Design review: an antibody Fv against a bacterial DUF1108 family protein

The target is a bacterial DUF1108 family protein with the sequence: MYYKTDDVCQKIINVDGFDFRLRVKKRAYSVEIVVLDHEGNSIDGILVSDENDLYTALDILKQSIYEWIGY

The starting Fv, numbered sequentially along each chain, is: VH: EVQLQESGPGLVKPSETLSLTCTVSGFSPSRPSDSWVRQPPGKGLEWLGVMSSFGFSLYNSVFKSRLTISKDNSKNQVSLKLSSVTAADTAVYYCARTIGLGRLLGYWGQGTLVTVSS VL: DIVLTQSPDSLAVSLGERATINCRASESLYLGGKDELHWFQQKPGQPPKLLIYRASNRASGIPDRFSGSGSRTDFTLTISSLQAEDVAVYYCHQTKFFPSTFGGGTKVEIK

The predicted pose of the binder on its target:
Amino acid sequence: MYYKTDDVCQKIINVDGFDFRLRVKKRAYSVEIVVLDHEGNSIDGILVSDENDLYTALDILKQSIYEWIGY
Amino acid sequence: EVQLQESGPGLVKPSETLSLTCTVSGFSPSRPSDSWVRQPPGKGLEWLGVMSSFGFSLYNSVFKSRLTISKDNSKNQVSLKLSSVTAADTAVYYCARTIGLGRLLGYWGQGTLVTVSS
Amino acid sequence: DIVLTQSPDSLAVSLGERATINCRASESLYLGGKDELHWFQQKPGQPPKLLIYRASNRASGIPDRFSGSGSRTDFTLTISSLQAEDVAVYYCHQTKFFPSTFGGGTKVEIK
């Protein structure tokens, strides 16, 4: 049995003066997106089975960021 | 409070396109997403797809080639189109809107039965 | 896609007794610090109604007799003292992995 290599990308985003780390990890059959705070604590995460759905996943996670801030 | 109402033809011929509209009224969450869920008679719930707050969609992989979800913010409407229908697409179709974190389907319409029959 | 397996398919419980419904996910529903497993109640002729969100939190207006527990792949809905109005089909629903999925349902009846 073999496994495909995972790719990881990270980006710092600033929302209303708060820094967040957006970690995107490409898996064999899915894309994992996790949002972390400035201390590295996970705020939320989502997995989509199709890379074409990435923008939908990001939109959903952005709603979690707003809730975390207190909106 | 938030109210959802599905509307559309109750009978659709095989090979044609099923088209439904969900009209949402009342006070909504600040960043709602709307989903379509169906239930064949006597069977369980089947998630079809979501229209996110900024207009992105994601579809159940089984239906992805036949399914389009769209919205019209000026009319507070979310629409569903399912092409090339068969008898297997006979179901009650629900629209649902999120509460809270953008993933909790807290507001549901009453559902509309769509029968696929020649 | 993530499969949610509910057990039992149906159960009959005497009024005032405890009903326990299980949901098992084919993969962990824990990602980003949360388990995104929810429970719905569906009475005949009605749309589903949200009962429990993120494994253990009661939705607004839901009686205390409903509780949820579990994490990762194994989740439980408990009705501590079954009432007549609790006759329904209960579904688990996951929103960690999209496309989102429902369990197959558990029918609860009065014995």

All structures here are computed, as is every verdict on whether a swap helps, hurts or preserves binding; nothing was measured.

Round 1 makes the swap R103G in VH CDR-H3. Arg103 forms a salt bridge with target Asp44, hydrogen bonds to the Gly45 backbone and rests against Ile60. The variant is expected to be a far weaker binder than the parent sequence, meaning the best design so far, and is dropped. No reliable complex emerges, probably because glycine supplies neither the charge nor the reach that anchors this loop.

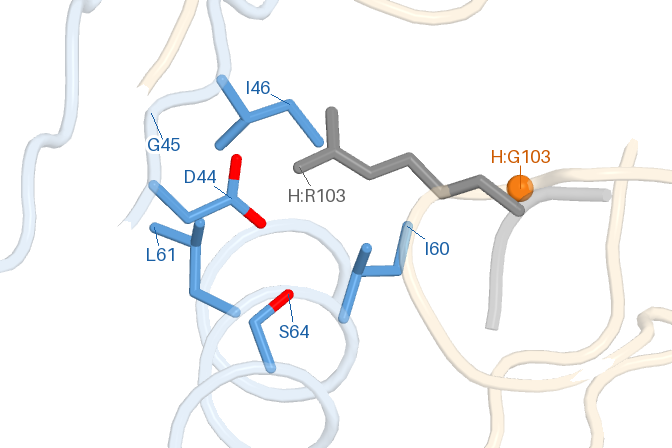
VH R103G near target Asp44, Gly45 and Ile60, with the old side chain gray, the new one orange and target residues blue. In every panel, a dashed line is a polar contact in that particular model; some don't hold up in repeat predictions, and the text doesn't count them.

Round 2 pairs VH R103P, at the same Asp44 contact, with G32R in VL CDR-L1, where glycine grazes target Ser42 through Gly45. Again a much weaker binder is expected, and the model cannot place it reliably. Proline cannot form the salt bridge, and the new VL arginine apparently does not compensate.

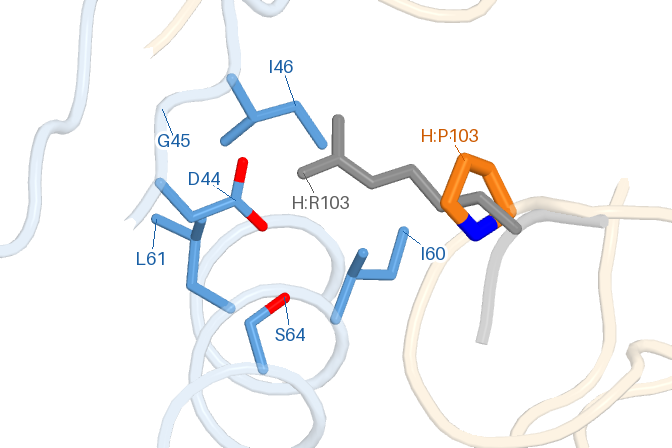
VH R103P beside target Asp44, Gly45 and Ile60.

Round 3 moves to VH CDR-H2 with S52H and S57Y. Ser52 sits against target Asp59 and hydrogen bonds to it, while the Ser57 backbone bonds to Thr56. The prediction is a far weaker binder with no dependable binding geometry. Two rings may crowd a loop lying close to the target helix, though either could be responsible.

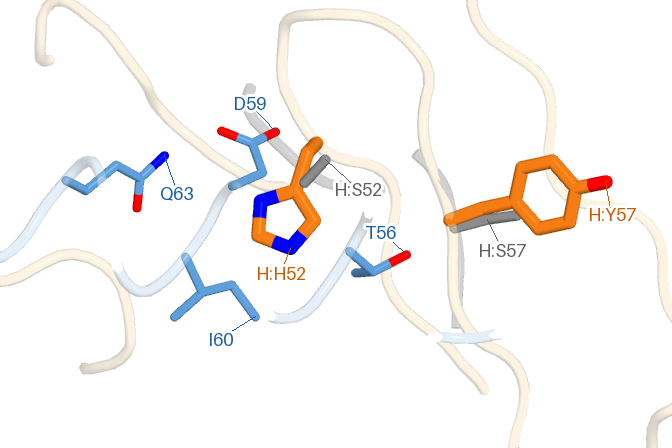
VH S52H and S57Y near target Thr56, Asp59 and Ile60.

Round 4 combines VH S52Y, again at the Asp59 contact, with F98V in VL CDR-L3. Phe98 lies against target Ile46 and Ile60 and pairs its backbone with Leu47 and Ser49. This design is expected to bind more weakly. The Fv shifts: Tyr52 leans on target Ile60 instead of bonding to Asp59, VH Ser53 loses its backbone bond to Asp59, and Val98 keeps only the Leu47 pairing. Disruption around the aspartate is a plausible cause, although the swaps are not separated.

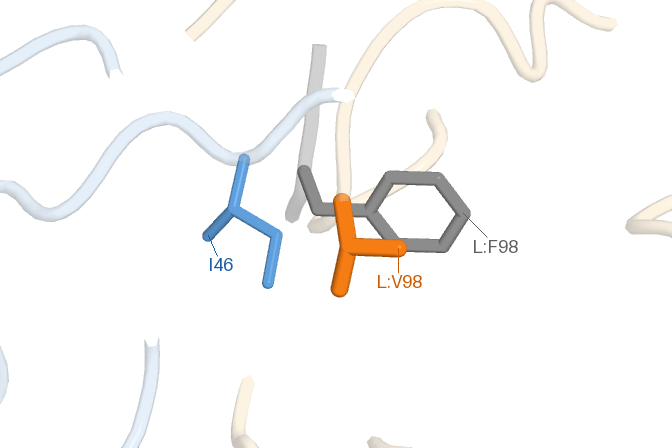
VL F98V beside target Ile46.

Round 5 tries VH S52Q with VH F56L. Ser52 bonds to target Asp59, and Phe56 covers Tyr55, Thr56 and Asp59. A much weaker binder is expected, without a trustworthy complex. All the larger residues tried at VH 52 appear in weaker designs, suggesting that space favors serine, but each came with another swap.

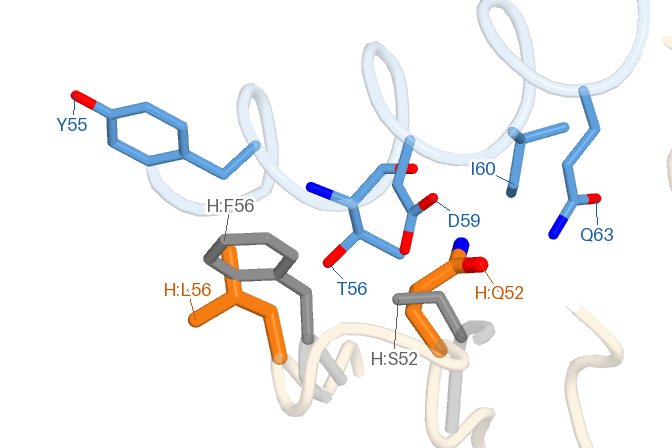
VH F56L and S52Q near target Tyr55, Thr56 and Asp59.

Round 6 brings VH L101G and VL P99V. Leu101 rests on target Glu67, and Pro99 only brushes Ser49. The pair is expected to make a weaker binder. The Fv docks differently, with Val99 against target Leu47 and Gly101 making no lasting contact. Both swaps could loosen their loops, which might explain the move.

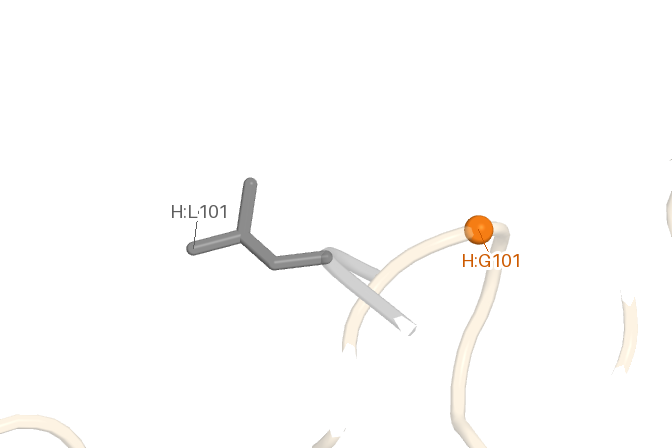
The VH L101G site, with no target residue near enough to draw.

Round 7 tests VL F98Y alone, at the ring that meets target Ile46 and Ile60. Predicted binding is essentially unchanged, so the parent sequence stays. Tyrosine keeps both contacts and the backbone bonds to target Leu47 and Ser49; its hydroxyl seems to fit without adding anything.

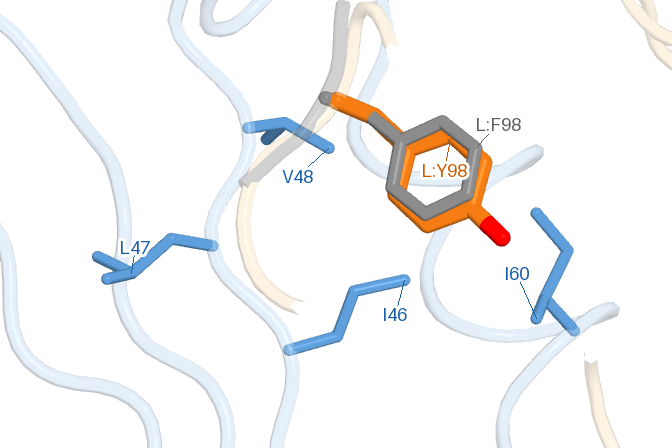
VL F98Y among target Ile46, Leu47, Val48 and Ile60.

Round 8 makes VH S53H and R103E together with VL G33L and F98L. Ser53 bonds to target Asp59 through backbone and side chain, Arg103 pairs with Asp44, Gly33 skims Ser42, and Phe98 meets Ile46 and Ile60. The result is expected to be a far weaker binder and cannot be placed with confidence. Putting an acid near target Asp44 with no replacement positive charge is one likely problem among several.

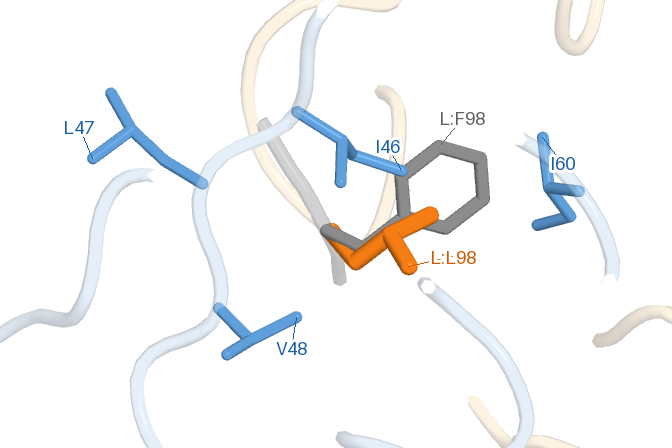
VL F98L with target Ile46, Leu47, Val48 and Ile60.

Round 9 introduces VH R31H and L58I. Arg31, in CDR-H1, touches target Gln63 and Tyr66 and bonds to Gln63 through its backbone; Leu58 lies on Asp53 and Thr56. This variant is expected to be a stronger binder and becomes the parent sequence. His31 hydrogen bonds to both the side chain and backbone of target Asp59 and nestles against Lys62, Gln63 and Tyr66, while Ile58 keeps leucine's partners. The compact, hydrogen-bonding ring is the likelier contributor, though neither swap is tested alone. The gain comes despite VH Lys64 losing its salt bridge to target Asp50 and VL Phe98 losing Ser49 and Ile60.

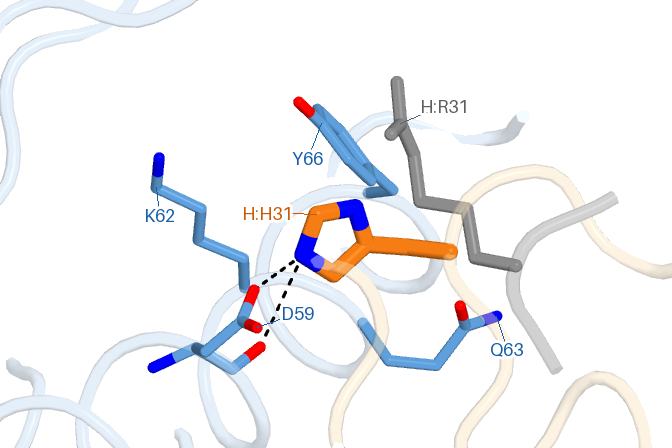
VH R31H beside target Asp59, Lys62, Gln63 and Tyr66.

Round 10 applies VH S57A and L101P, where the serine backbone bonds to target Thr56 and the leucine touches Glu67. Expect a weaker binder; neither swap is kept. Ala57 now only grazes Thr56, Pro101 still meets Glu67, and VH His31 loses target Lys62. Other bonds form, so the contacts give no clear explanation, though proline may constrain CDR-H3 unfavorably.

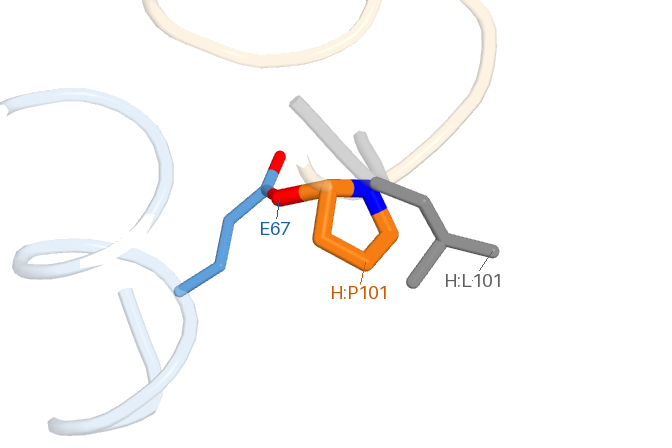
VH L101P next to target Glu67.

Round 11 couples VH L101K, at the Glu67 contact, with VL F97V, whose ring spans target Leu47, Val48 and Ser49. Binding is predicted to stay about level, and the parent sequence stands. Lys101 hardly reaches Glu67 and forms no salt bridge, while Val97 retains only Leu47. These side chains may matter little, or regained bonds to target Asp50 and Ser49 may offset the losses.

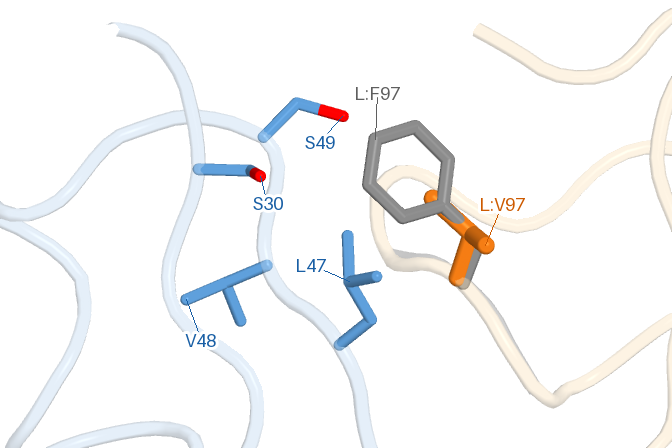
VL F97V near target Leu47, Val48 and Ser49.

Round 12 combines the reversion VH H31R with VL F98Y. His31 bonds to target Asp59 and touches Lys62, Gln63 and Tyr66; Phe98 now meets Ile46 and pairs with the Leu47 backbone. The design is expected to be a weaker binder. Arg31 keeps only Tyr66, whereas Tyr98 holds its contacts and adds Ile60. Since F98Y was neutral earlier, losing the histidine is the probable cause.

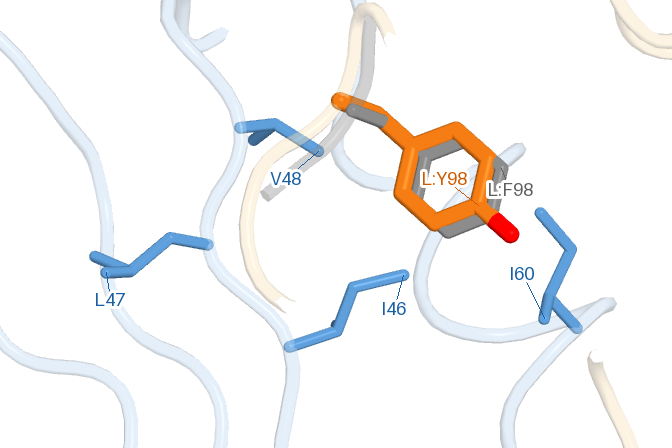
VL F98Y alongside target Ile46, Leu47, Val48 and Ile60.

Round 13 makes the single swap VL G32A, where glycine lightly touches target Val34 and Ser42 through Gly45. A stronger binder is expected, and Ala32 enters the parent sequence. Alanine settles against target Asp44, VL Lys34 gains a salt bridge to that residue, and VH Ser30 reaches Tyr71. The methyl group likely fills a small gap and steadies CDR-L1.

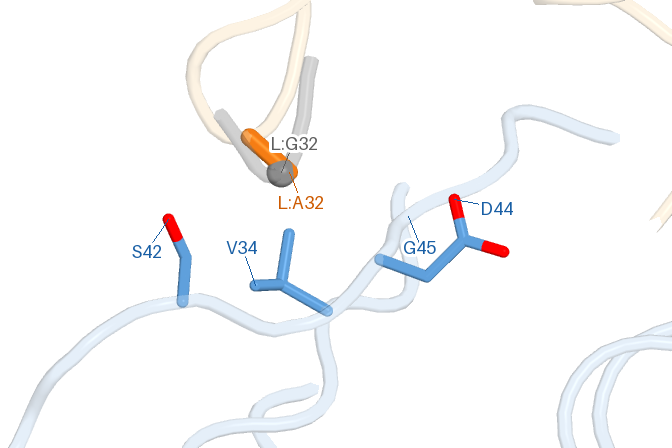
VL G32A near target Val34, Ser42, Asp44 and Gly45.

Round 14 tests VH F56Y on the ring covering target Tyr55, Thr56 and Asp59. The variant is expected to bind about as well as the parent sequence and is not adopted. Tyrosine covers the same residues without a new hydrogen bond, so the shared ring probably does the work.

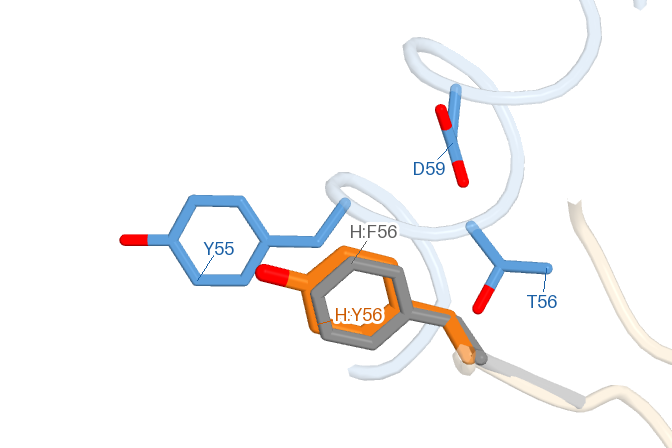
VH F56Y against target Tyr55, Thr56 and Asp59.

Round 15 joins VH I58V to VL L31R. Ile58 contacts target Asp53 and Thr56, and Leu31 lies across Glu32, Val34, Gly45, Ile46 and Leu47. This is expected to be a much weaker binder, and no credible complex is found. Despite the nearby glutamate, arginine probably suits that largely nonpolar strand surface poorly, although the shorter valine may also contribute.

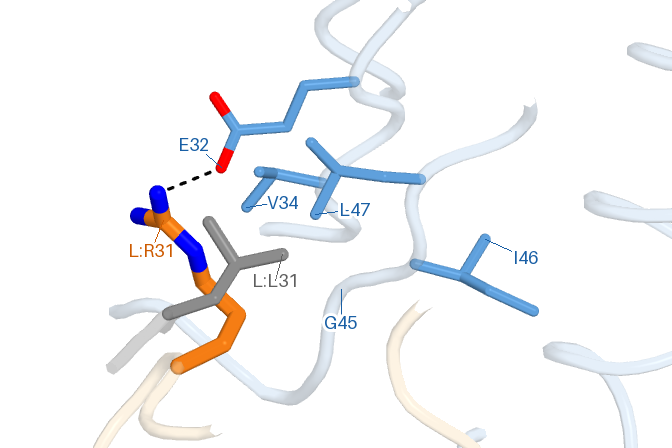
VL L31R among target Glu32, Val34, Gly45, Ile46 and Leu47.

Round 16 makes VH S30Y, S57Q and G102H, plus VL F98Y. Ser30 touches target Tyr66 and Tyr71, the Ser57 backbone bonds to Thr56, Gly102 skirts Gln63, Ser64 and Glu67, and Phe98 rests on Ile46. The combination is expected to be a weaker binder. Tyr30 adds target Gln63 and Glu67, His102 bonds to Asp44 and Ser64, and Gln57 and Tyr98 preserve the old contacts. However, VH His31 loses its whole hold on target Asp59, perhaps displaced by the neighboring tyrosine, and that may outweigh the additions.

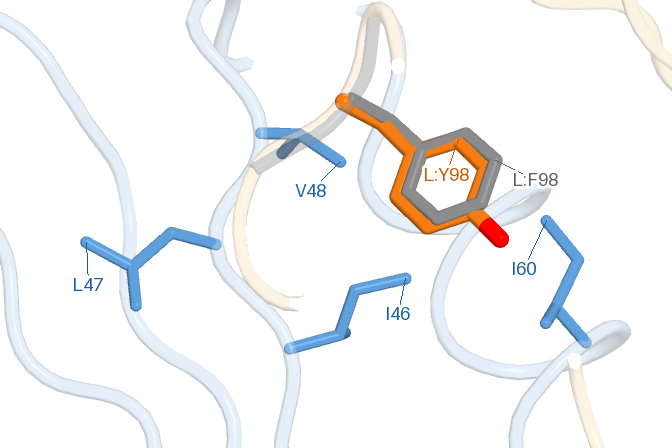
VL F98Y near target Ile46, Leu47, Val48 and Ile60.

Round 17 makes VH S30T, S57T and I99V, plus VL E36Y. Ser30 meets target Tyr66 and Tyr71, Ser57 bonds to Thr56, Ile99 brushes Gln63 and Glu67, and Glu36 sits close to the like-charged Asp44. The outcome is an expected stronger binder, and all four swaps carry forward. Tyr36 lies against target Asp44 and hydrogen bonds to it and to the Gly45 backbone. Thr30 keeps both tyrosine contacts, while Thr57 and Val99 make only glancing ones. VH Thr98 gains a backbone bond to target Gln63, and VL Lys34 gives up its salt bridge. Exchanging repulsion for hydrogen bonds is the most appealing explanation, but no variant isolates it.

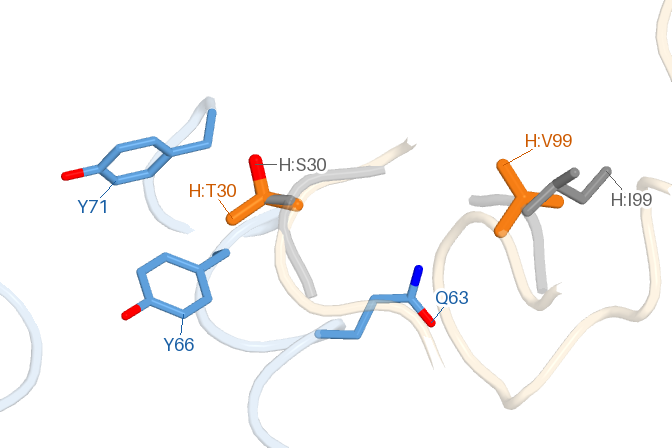
VH S30T and I99V near target Gln63, Tyr66 and Tyr71.

Round 18 makes VH H31W, G102R and R103E, plus VL F98V. His31 bonds to target Asp59, Gly102 grazes Asp44 and Ser64, Arg103 holds Asp44 and Gly45, and Phe98 meets Ile46 and Leu47. The expected strength is about the same, leaving the parent sequence in place. Trp31 preserves the Asp59 bonds and Val98 keeps phenylalanine's contacts. Glu103 touches only target Ile60, but Arg102 takes over the Asp44 salt bridge and Gly45 bond, and VL Arg54 also pairs with Asp44. Relocating the positive charge probably explains why losing Arg103 is tolerated here.

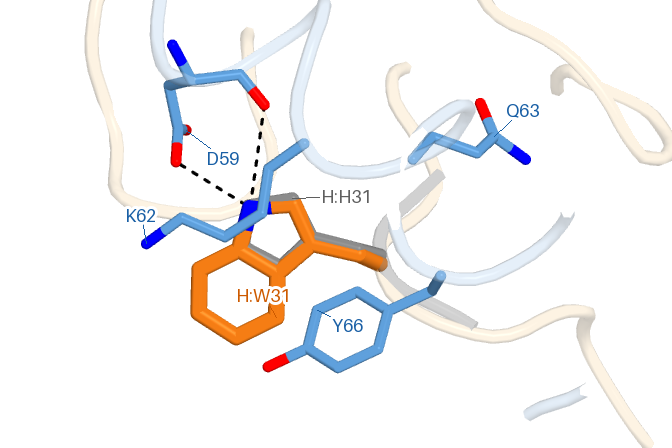
VH H31W beside target Asp59, Lys62, Gln63 and Tyr66.

The best design comes from round 17 and carries VH S30T, R31H, S57T, L58I and I99V with VL G32A and E36Y. It has a confidently modelled interface and is expected to be a far stronger binder than the start. Its sequence is: VH: EVQLQESGPGLVKPSETLSLTCTVSGFSPTHPSDSWVRQPPGKGLEWLGVMSSFGFTIYNSVFKSRLTISKDNSKNQVSLKLSSVTAADTAVYYCARTVGLGRLLGYWGQGTLVTVSS VL: DIVLTQSPDSLAVSLGERATINCRASESLYLAGKDYLHWFQQKPGQPPKLLIYRASNRASGIPDRFSGSGSRTDFTLTISSLQAEDVAVYYCHQTKFFPSTFGGGTKVEIK

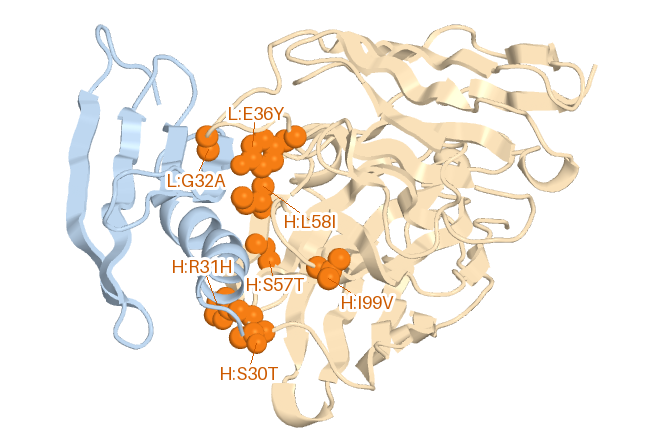
The whole final complex, with the target pale blue, the binder pale orange and side chains that differ from the start as orange spheres.

The predictions favor a binder built around two target aspartates. At Asp44 and the adjacent Gly45 backbone, they favor a CDR-H3 arginine, at VH 103 or possibly 102, supported by a small alanine at VL 32 and probably tyrosine in place of an acid at VL 36. At Asp59, they favor small serines at VH 52 and 53 and a hydrogen-bonding ring at VH 31, either histidine or possibly tryptophan.

Around these anchors, the favored designs keep phenylalanine or tyrosine at VH 56 over the target helix, leucine at VL 31 on the nonpolar strand surface, and CDR-L3 backbone pairing with target Leu47, where the side chains at VL 97 and 98 appear more forgiving. The models argue against removing the CDR-H3 arginine without a replacement and, less firmly because the swaps came in groups, against bulk at VH 52, charge at VL 31, glycine or proline at VH 101, and extra contacts gained at the cost of the bonds from VH 31 to target Asp59.